User: A tryptophan on a target loop stands out at this site, beside a strand bearing a phenylalanine. The target is a CS domain-containing protein from Cladocopium goreaui: MRTEVFVPITDDVQAKDVTVDIRRSHLSVRVKDQLPLEGQLWKDIRADESGWLIDKEANQRCIIVTLIKRDAGRL

The starting binder is a nanobody, numbered sequentially rather than by an antibody scheme: QVQLVESGGSLVQPGGSLRLSCAASGRASSISSMGWFRQAPGKEREFVAAIVLSVGFTNYADSAKGRFTLSRDNTKNTVYLQMNSLKPDDTAVYYCAAILGPVIVRDEEFYDYWGQGTQVTVSS

This is the structural model for those sequences.
């Protein structure tokens, strides 16, 4: 019950340049003065189990946000 | 607004190849990422691949890695999914999807625009 968001960044972007706001129904990612992702989530997130880091994915430096989705119960 | 139109779905034999296209129209310049999802009969829709149009960064589901290649033509607002070494398990309706932000998300719930789908059938 998890998903990942990949935000490609240039090599000069450091963690101090990044603000990630993960809430129950909201996600935003800010890089310096830009806001590549802002939005209401359609499903609830376990914000206390979600997080982010900077790493490489497919040889591309990214902010990688891991979102842990809450169980919806029966489908 | 943005319209996405898929094409290229067909019946192919196992081991064959197929190229899907998705053209964006309308306010297509506002789209920063495009991708493909698929839904097989009786299964949930699943992520296949997506690309950040400005930089060409791509991400693939494990089931697609090594066999599928996603590419773009920004002058036509079009992305292409080249599918090689097709297997019966690849049989599905393939949907094009898009996000305004320059990000890749594997969860379909983050995609604002969707095409109608194109059927791919891999059968002997």
């Amino acid at each position: 019950m998890r998903t990942e968001v990949f935000v490609p960044i240039t090599d000069d972007v450091q963690a101090k340049d990044v603000t990630v706001d993960i809430r129950r129904s909201h996600l935003s990612v800010r890089v310096k003065d830009q806001l590549p992702l802002e939005g209401q989530l359609w499903k609830d997130i376990r914000a206390d189990e979600s997080g982010w880091l900077i790493d490489k994915e497919a040889n591309q430096r990214c902010i990688i946000v891991t979102l842990i989705k809450r169980d919806a119960g029966r489908l | 607004q943005v319209q996405l139109v898929e094409s290229g779905g067909s019946l192919v034999q196992p081991g064959g190849s197929l190229r899907l296209s998705c053209a964006a129209s309308g306010r297509a310049s506002s789209i920063s990422s495009m991708g493909w999802f698929r839904q097989a009969p009786g299964k949930e829709r699943e992520f296949v691949a997506a690309i950040v149009l400005s930089v060409g960064f791509t991400n693939y589901a494990d089931s697609a890695k090594g066999r599928f290649t996603l590419s773009r033509d920004n002058t036509k607002n079009t992305v292409y999914l080249q599918m090689n070494s097709l297997k019966p398990d690849d049989t599905a309706v393939y949907y094009c999807a898009a996000i305004l932000g320059p990000v890749i998300v594997r969860d379909e719930e983050f995609y604002d625009y969707w095409g109608q789908g194109t059927q791919v059938t891999v059968s002997s």

How do they meet?

Advisor: The binder's CDR3 loop runs along target residues T3 to V7, pairing backbones with E4 and F6, and reaches that tryptophan, W42. CDR2 covers the target's P8. Every structure and binding verdict here comes from computation, not experiment. Each step mutates the parent, the best design so far; mutated residues are the binder's, and their contacts are the target's.

User: Binder F57, in CDR2, rests against target F6, P8, E57, Q60 and C62. D107, in CDR3, contacts T3 and forms a salt bridge with K69. Do F57Y and D107R improve affinity?

Advisor: No, predicted affinity is far poorer, with no reliable pose. Arginine probably repels the target's K69, though the tyrosine may contribute.

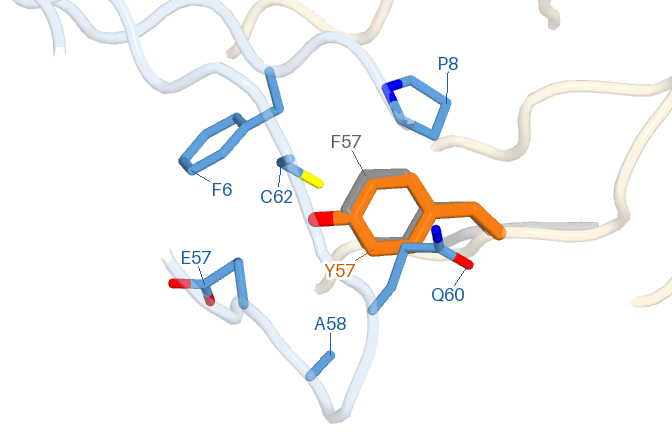
F57Y near target F6, P8 and E57, with the old side chain gray, the new orange and the target blue. The close-ups each come from a single predicted structure, whose polar contacts are dashed; the text counts only contacts that most of the models share.

User: Binder P102, in CDR3, leans on target P36. With F57M and P102T, is binding tightened or loosened?

Advisor: Loosened, by the look of the prediction, and the placement is uncertain. Losing two rings may cost both contact and rigidity.

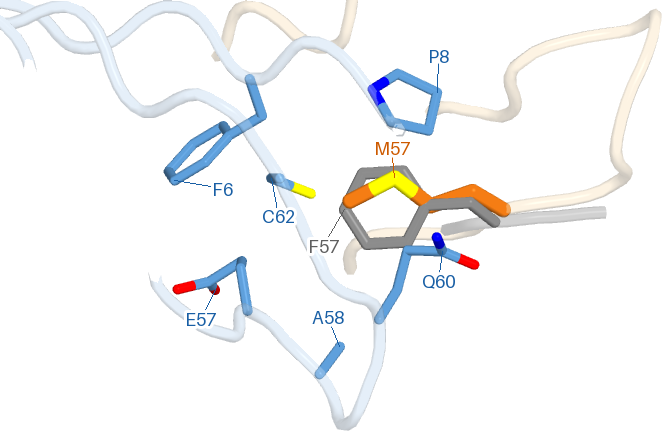
F57M near target F6, P8 and C62.

User: Binder N59, in CDR2, touches target F6 and hydrogen-bonds to E57. Is binding stronger or weaker with N59V and D107V?

Advisor: Weaker, as modelled, with no clear pose. Valine side chains can supply neither that hydrogen bond nor the salt bridge.

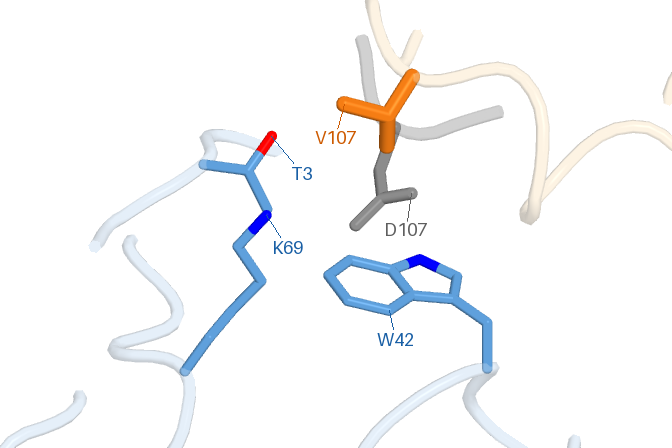
D107V beside target T3, W42 and K69.

User: Rate F57Y, N59D and D107E, at those same positions: helps, hurts or neutral?

Advisor: The trio hurts predicted binding badly, leaving the pose unresolved. Aspartate might repel the target's E57, but no mutation is tested alone.

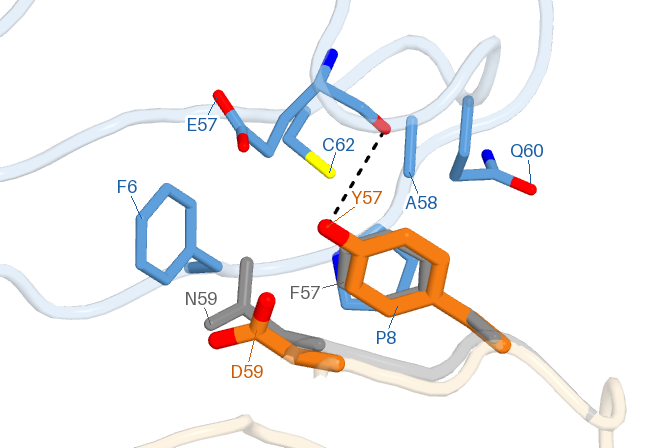
F57Y and N59D near target F6, E57 and Q60.

User: Binder E109, in CDR3, lies against target W42. If built, would N59G with E109D beat the parent?

Advisor: Probably not; it is expected to fall short. No dependable pose emerges, though glycine necessarily gives up the side-chain bond to target E57.

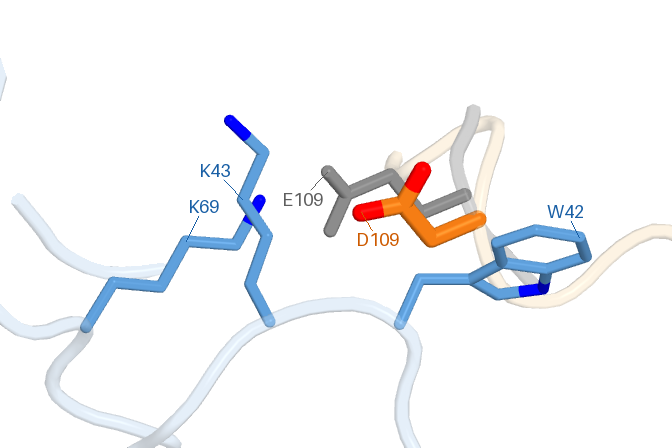
E109D near target W42, K43 and K69.

User: Binder F110, in CDR3, nestles among target L41, W42 and L67. Do F57S and F110V give better affinity?

Advisor: No, much poorer computed affinity, and no trustworthy pose. Shrinking both aromatics likely leaves hydrophobic surface uncovered.

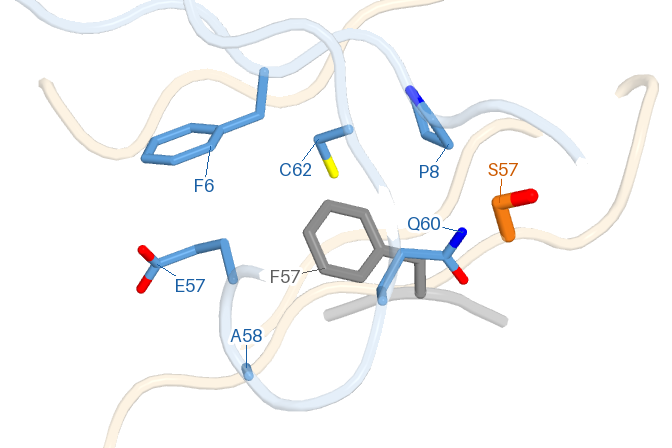
F57S near target F6, P8 and C62.

User: Binder G101, in CDR3, grazes target P36. Do F57R, G101V and P102G tighten or loosen binding?

Advisor: They loosen it greatly in the prediction, with no settled placement. Arginine may suit the phenylalanine's niche poorly, and losing proline may slacken CDR3.

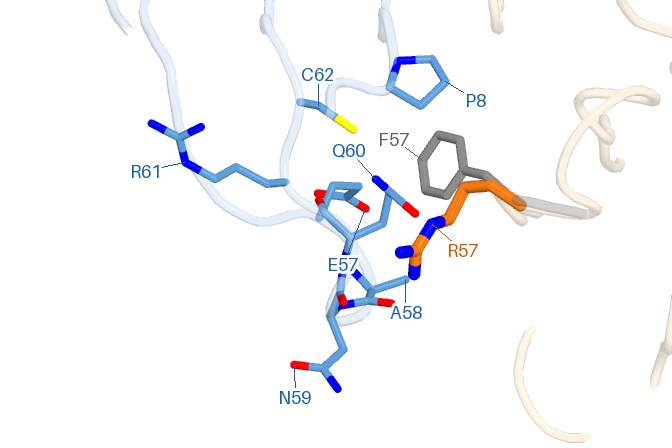
F57R, laid onto the parent's pose, near target P8, E57 and Q60.

User: Binder I104 lies against target F6 and pairs backbones with it. Stronger or weaker with I104W and D107Q?

Advisor: Far weaker, as predicted, and the pose is doubtful. Tryptophan may crowd the pairing, while glutamine lacks the charge that attracts target K69.

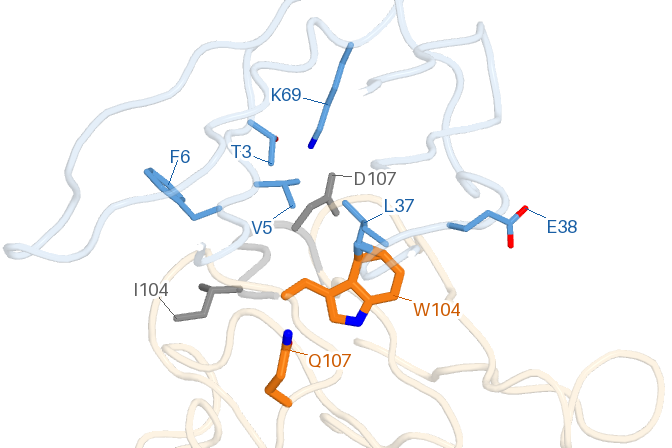
I104W and D107Q near target T3, F6 and K69.

User: Binder V103 touches target V7, P36 and L37. How do F57R and V103I rate?

Advisor: They hurt modelled binding severely, with no convincing pose. I suspect arginine, the more drastic change, without proof.

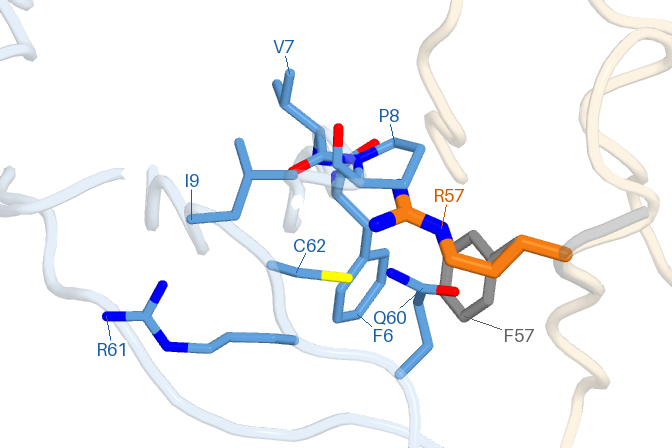
F57R, laid onto the parent's pose, near target F6, P8 and C62.

User: Would G101V and P102L, both beside target P36, beat the parent?

Advisor: Probably not; they are predicted to fall far short. With no firm pose, I can only guess that the loop needs its proline or dislikes valine's branching.

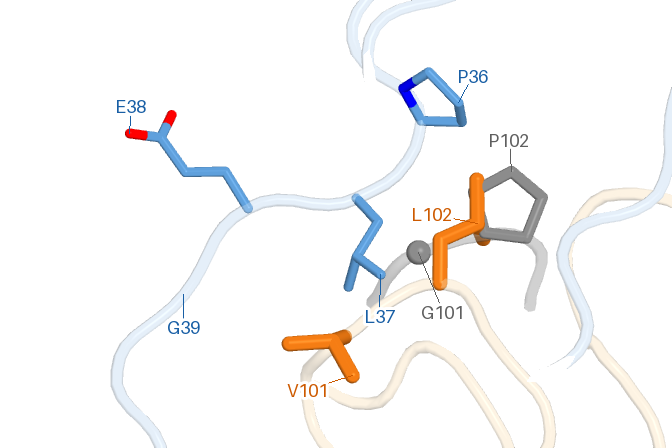
P102L and G101V near target P36, L37 and E38.

User: Binder S32, in CDR1, has no steady contact, and G101 only skims target P36. Do S32G and G101F improve affinity?

Advisor: Yes, predicted affinity is far better, and this becomes the parent. F101 spreads over target L37 and E38, and F110 gains V5. Binder F57 and N59 lose F6, and D107 loses its backbone bond to T3. The ring probably covers previously unused surface; G32 still makes no steady contact, though an indirect effect is possible.

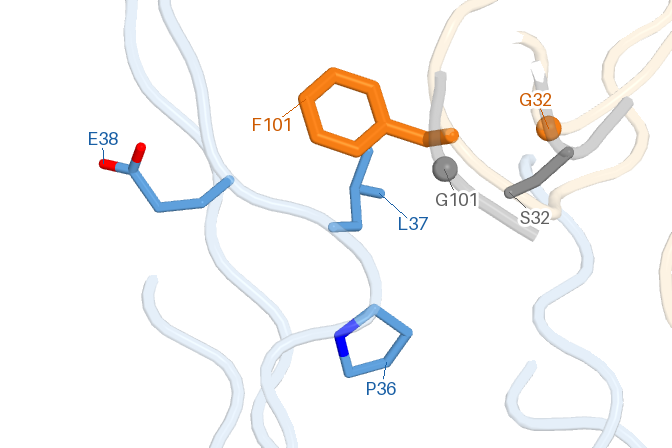
G101F and S32G, with target P36, L37 and E38.

User: Binder I104 pairs with target F6, and E109 meets W42. Tightened or loosened with I104L and E109G?

Advisor: Tightened, according to the prediction, so both carry forward. L104 keeps the same contacts, G109 only brushes W42, and F101 gains target P36. The loop may settle better, but contacts don't fully explain the gain.

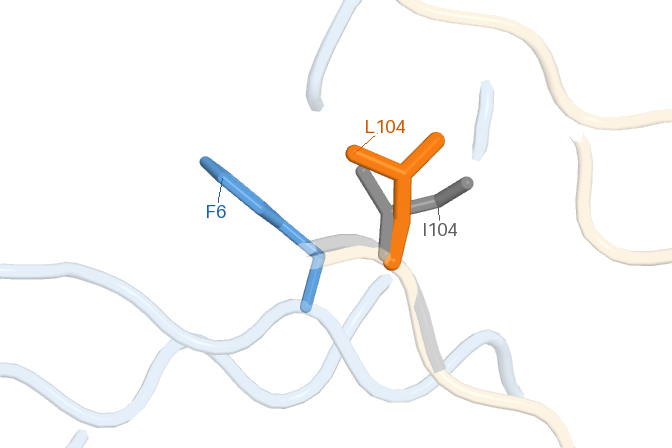
I104L beside target F6.

User: Binder V103 now touches target V5, V7 and L37; V105 skims T3, E4 and V5; D107 meets W42 and K69. Stronger or weaker with V103I, V105T and D107E?

Advisor: Stronger, as computed, making this the parent. I103 keeps V5 and L37, while T105 rests on V5 and hydrogen-bonds to E4's backbone. E107 retains W42 and the salt bridge and adds T3, and F110 regains L67. The hydroxyl and longer acid plausibly help, but credit is shared. D107E also appeared in an earlier loser, so its company evidently matters.

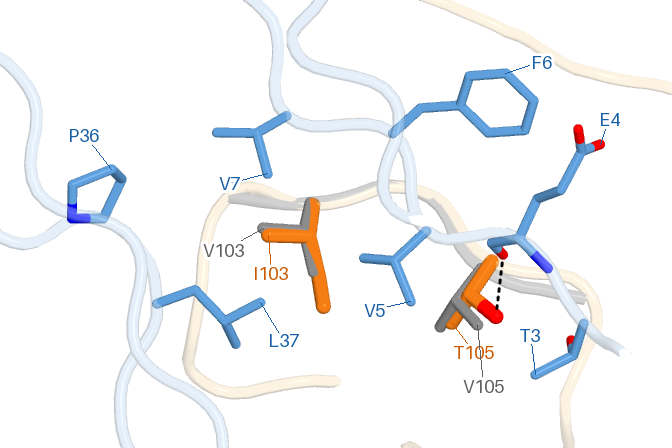
V103I and V105T near target E4, V5 and L37.

User: Binder V55, in CDR2, touches target P8, and F101 covers P36, L37 and E38. Rate V55M with F101L.

Advisor: The pair hurts predicted binding greatly. M55 keeps P8 and F57 regains it, but L101 holds only L37, and P102 loses P36. Leucine seemingly cannot replace the broad ring.

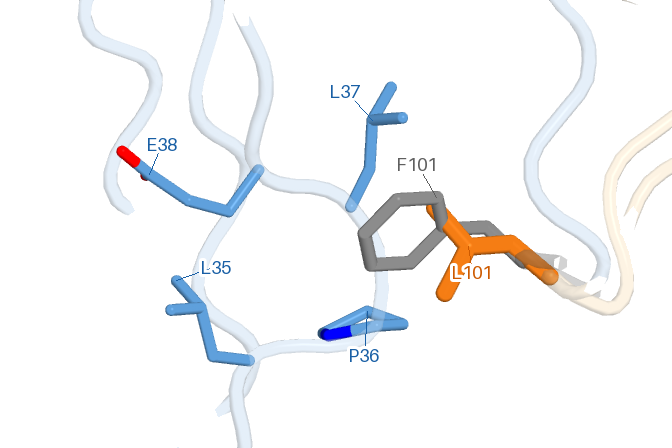
F101L near target P36, L37 and E38.

User: Binder P102 leans on target P36, and L104 on F6. Would P102N with L104V outdo the parent?

Advisor: Probably not; modelled binding falls short. V104 preserves the pairing, but N102 makes only glancing contacts and F101 loses P36. Binder N59 bonds to target E57 and I103 gains V7, apparently without compensating. Proline may position the neighbouring ring.

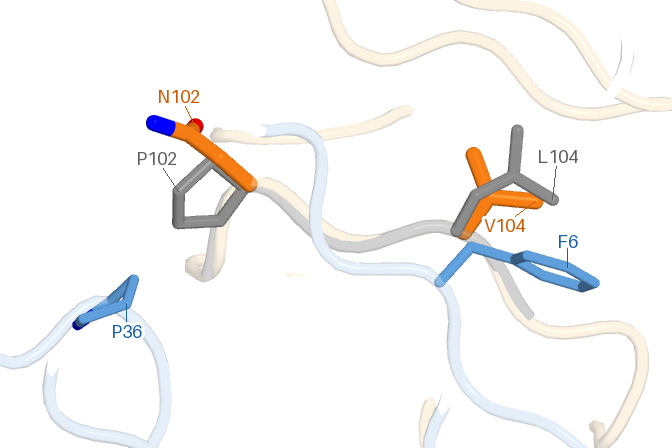
L104V and P102N near target F6 and P36.

User: Binder F101 spans target P36 to E38, and G109 brushes W42. Do F101H and G109S give better affinity?

Advisor: No, far poorer predicted affinity, with an uncertain pose. Histidine may be too polar against target L37, or the loop may need glycine's freedom.

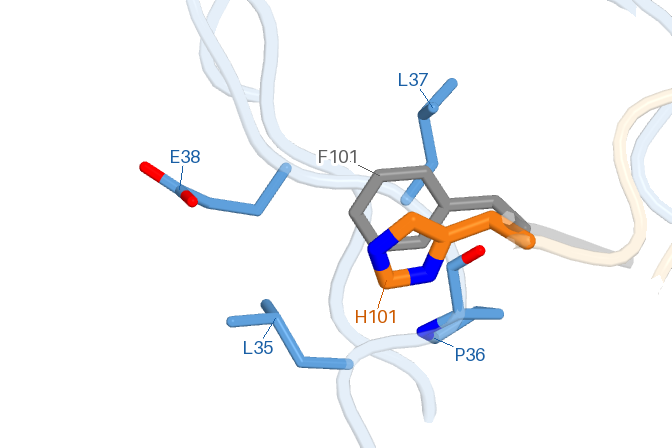
F101H, laid onto the parent's pose, near target P36, L37 and E38.

User: Binder L104 meets target F6, G109 skims W42, and F110 sits among V5, L41, W42 and L67. Do L104D, G109P and F110W tighten or loosen binding?

Advisor: They loosen it sharply, as modelled, and no credible pose remains. Charge beside target F6, a constrained backbone or an overfilled pocket could each be responsible.

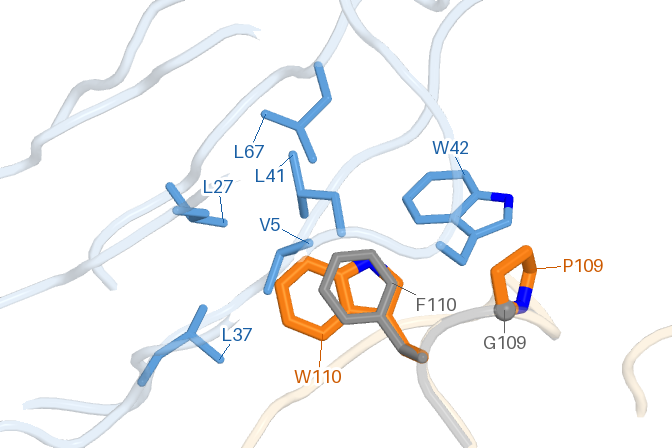
F110W and G109P, laid onto the parent's pose, near target V5, L41 and W42.

User: Binder V52, in CDR2, touches target P8, and F101 lies over L37. Stronger or weaker with V52W and F101Y?

Advisor: Much weaker in the prediction, without a reliable placement. Tryptophan may crowd P8, or tyrosine's hydroxyl may fit poorly.

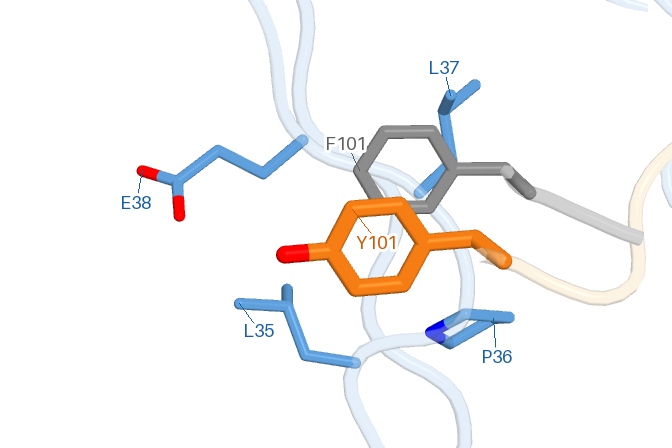
F101Y near target P36, L37 and E38.

User: Which design comes out best?

Advisor: The one carrying S32G, G101F, V103I, I104L, V105T, D107E and E109G. It has a confidently modelled interface and is predicted to bind far better than the start: QVQLVESGGSLVQPGGSLRLSCAASGRASSIGSMGWFRQAPGKEREFVAAIVLSVGFTNYADSAKGRFTLSRDNTKNTVYLQMNSLKPDDTAVYYCAAILFPILTREEGFYDYWGQGTQVTVSS

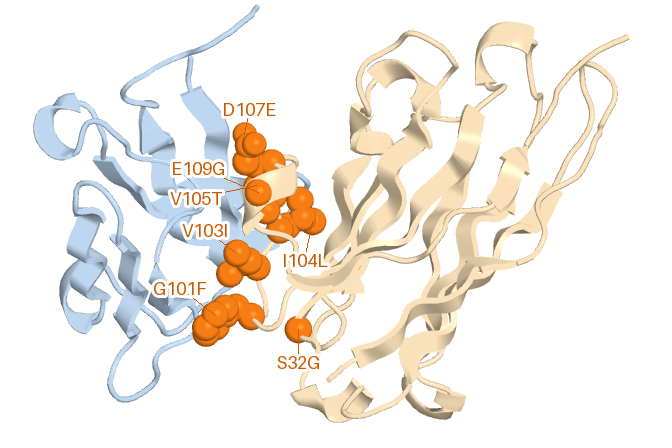
The final complex, target pale blue and binder pale orange, with side chains that differ from the start as orange spheres.

User: What does this target want from a binder?

Advisor: The predictions favor a CDR3 lying along the target's strand, with hydrophobic side chains around it. That means binder I103 against target V5 and L37, L104 paired with F6, and T105 bonded to E4's backbone. They favor F101 across target P36 to E38, P102 beside it, F110 among V5, L41, W42 and L67, and an acid at binder 107 facing K69. Glycine suffices at binder 109. In CDR2, they favor keeping V52 and V55 on target P8, and F57 against F6, E57, Q60 and C62.

They disfavor replacing those three phenylalanines or the proline, removing the acid at 107, and putting tryptophan at binder 52 or 104, or aspartate at 104. Since mutations always came in groups, each of these preferences is an inference.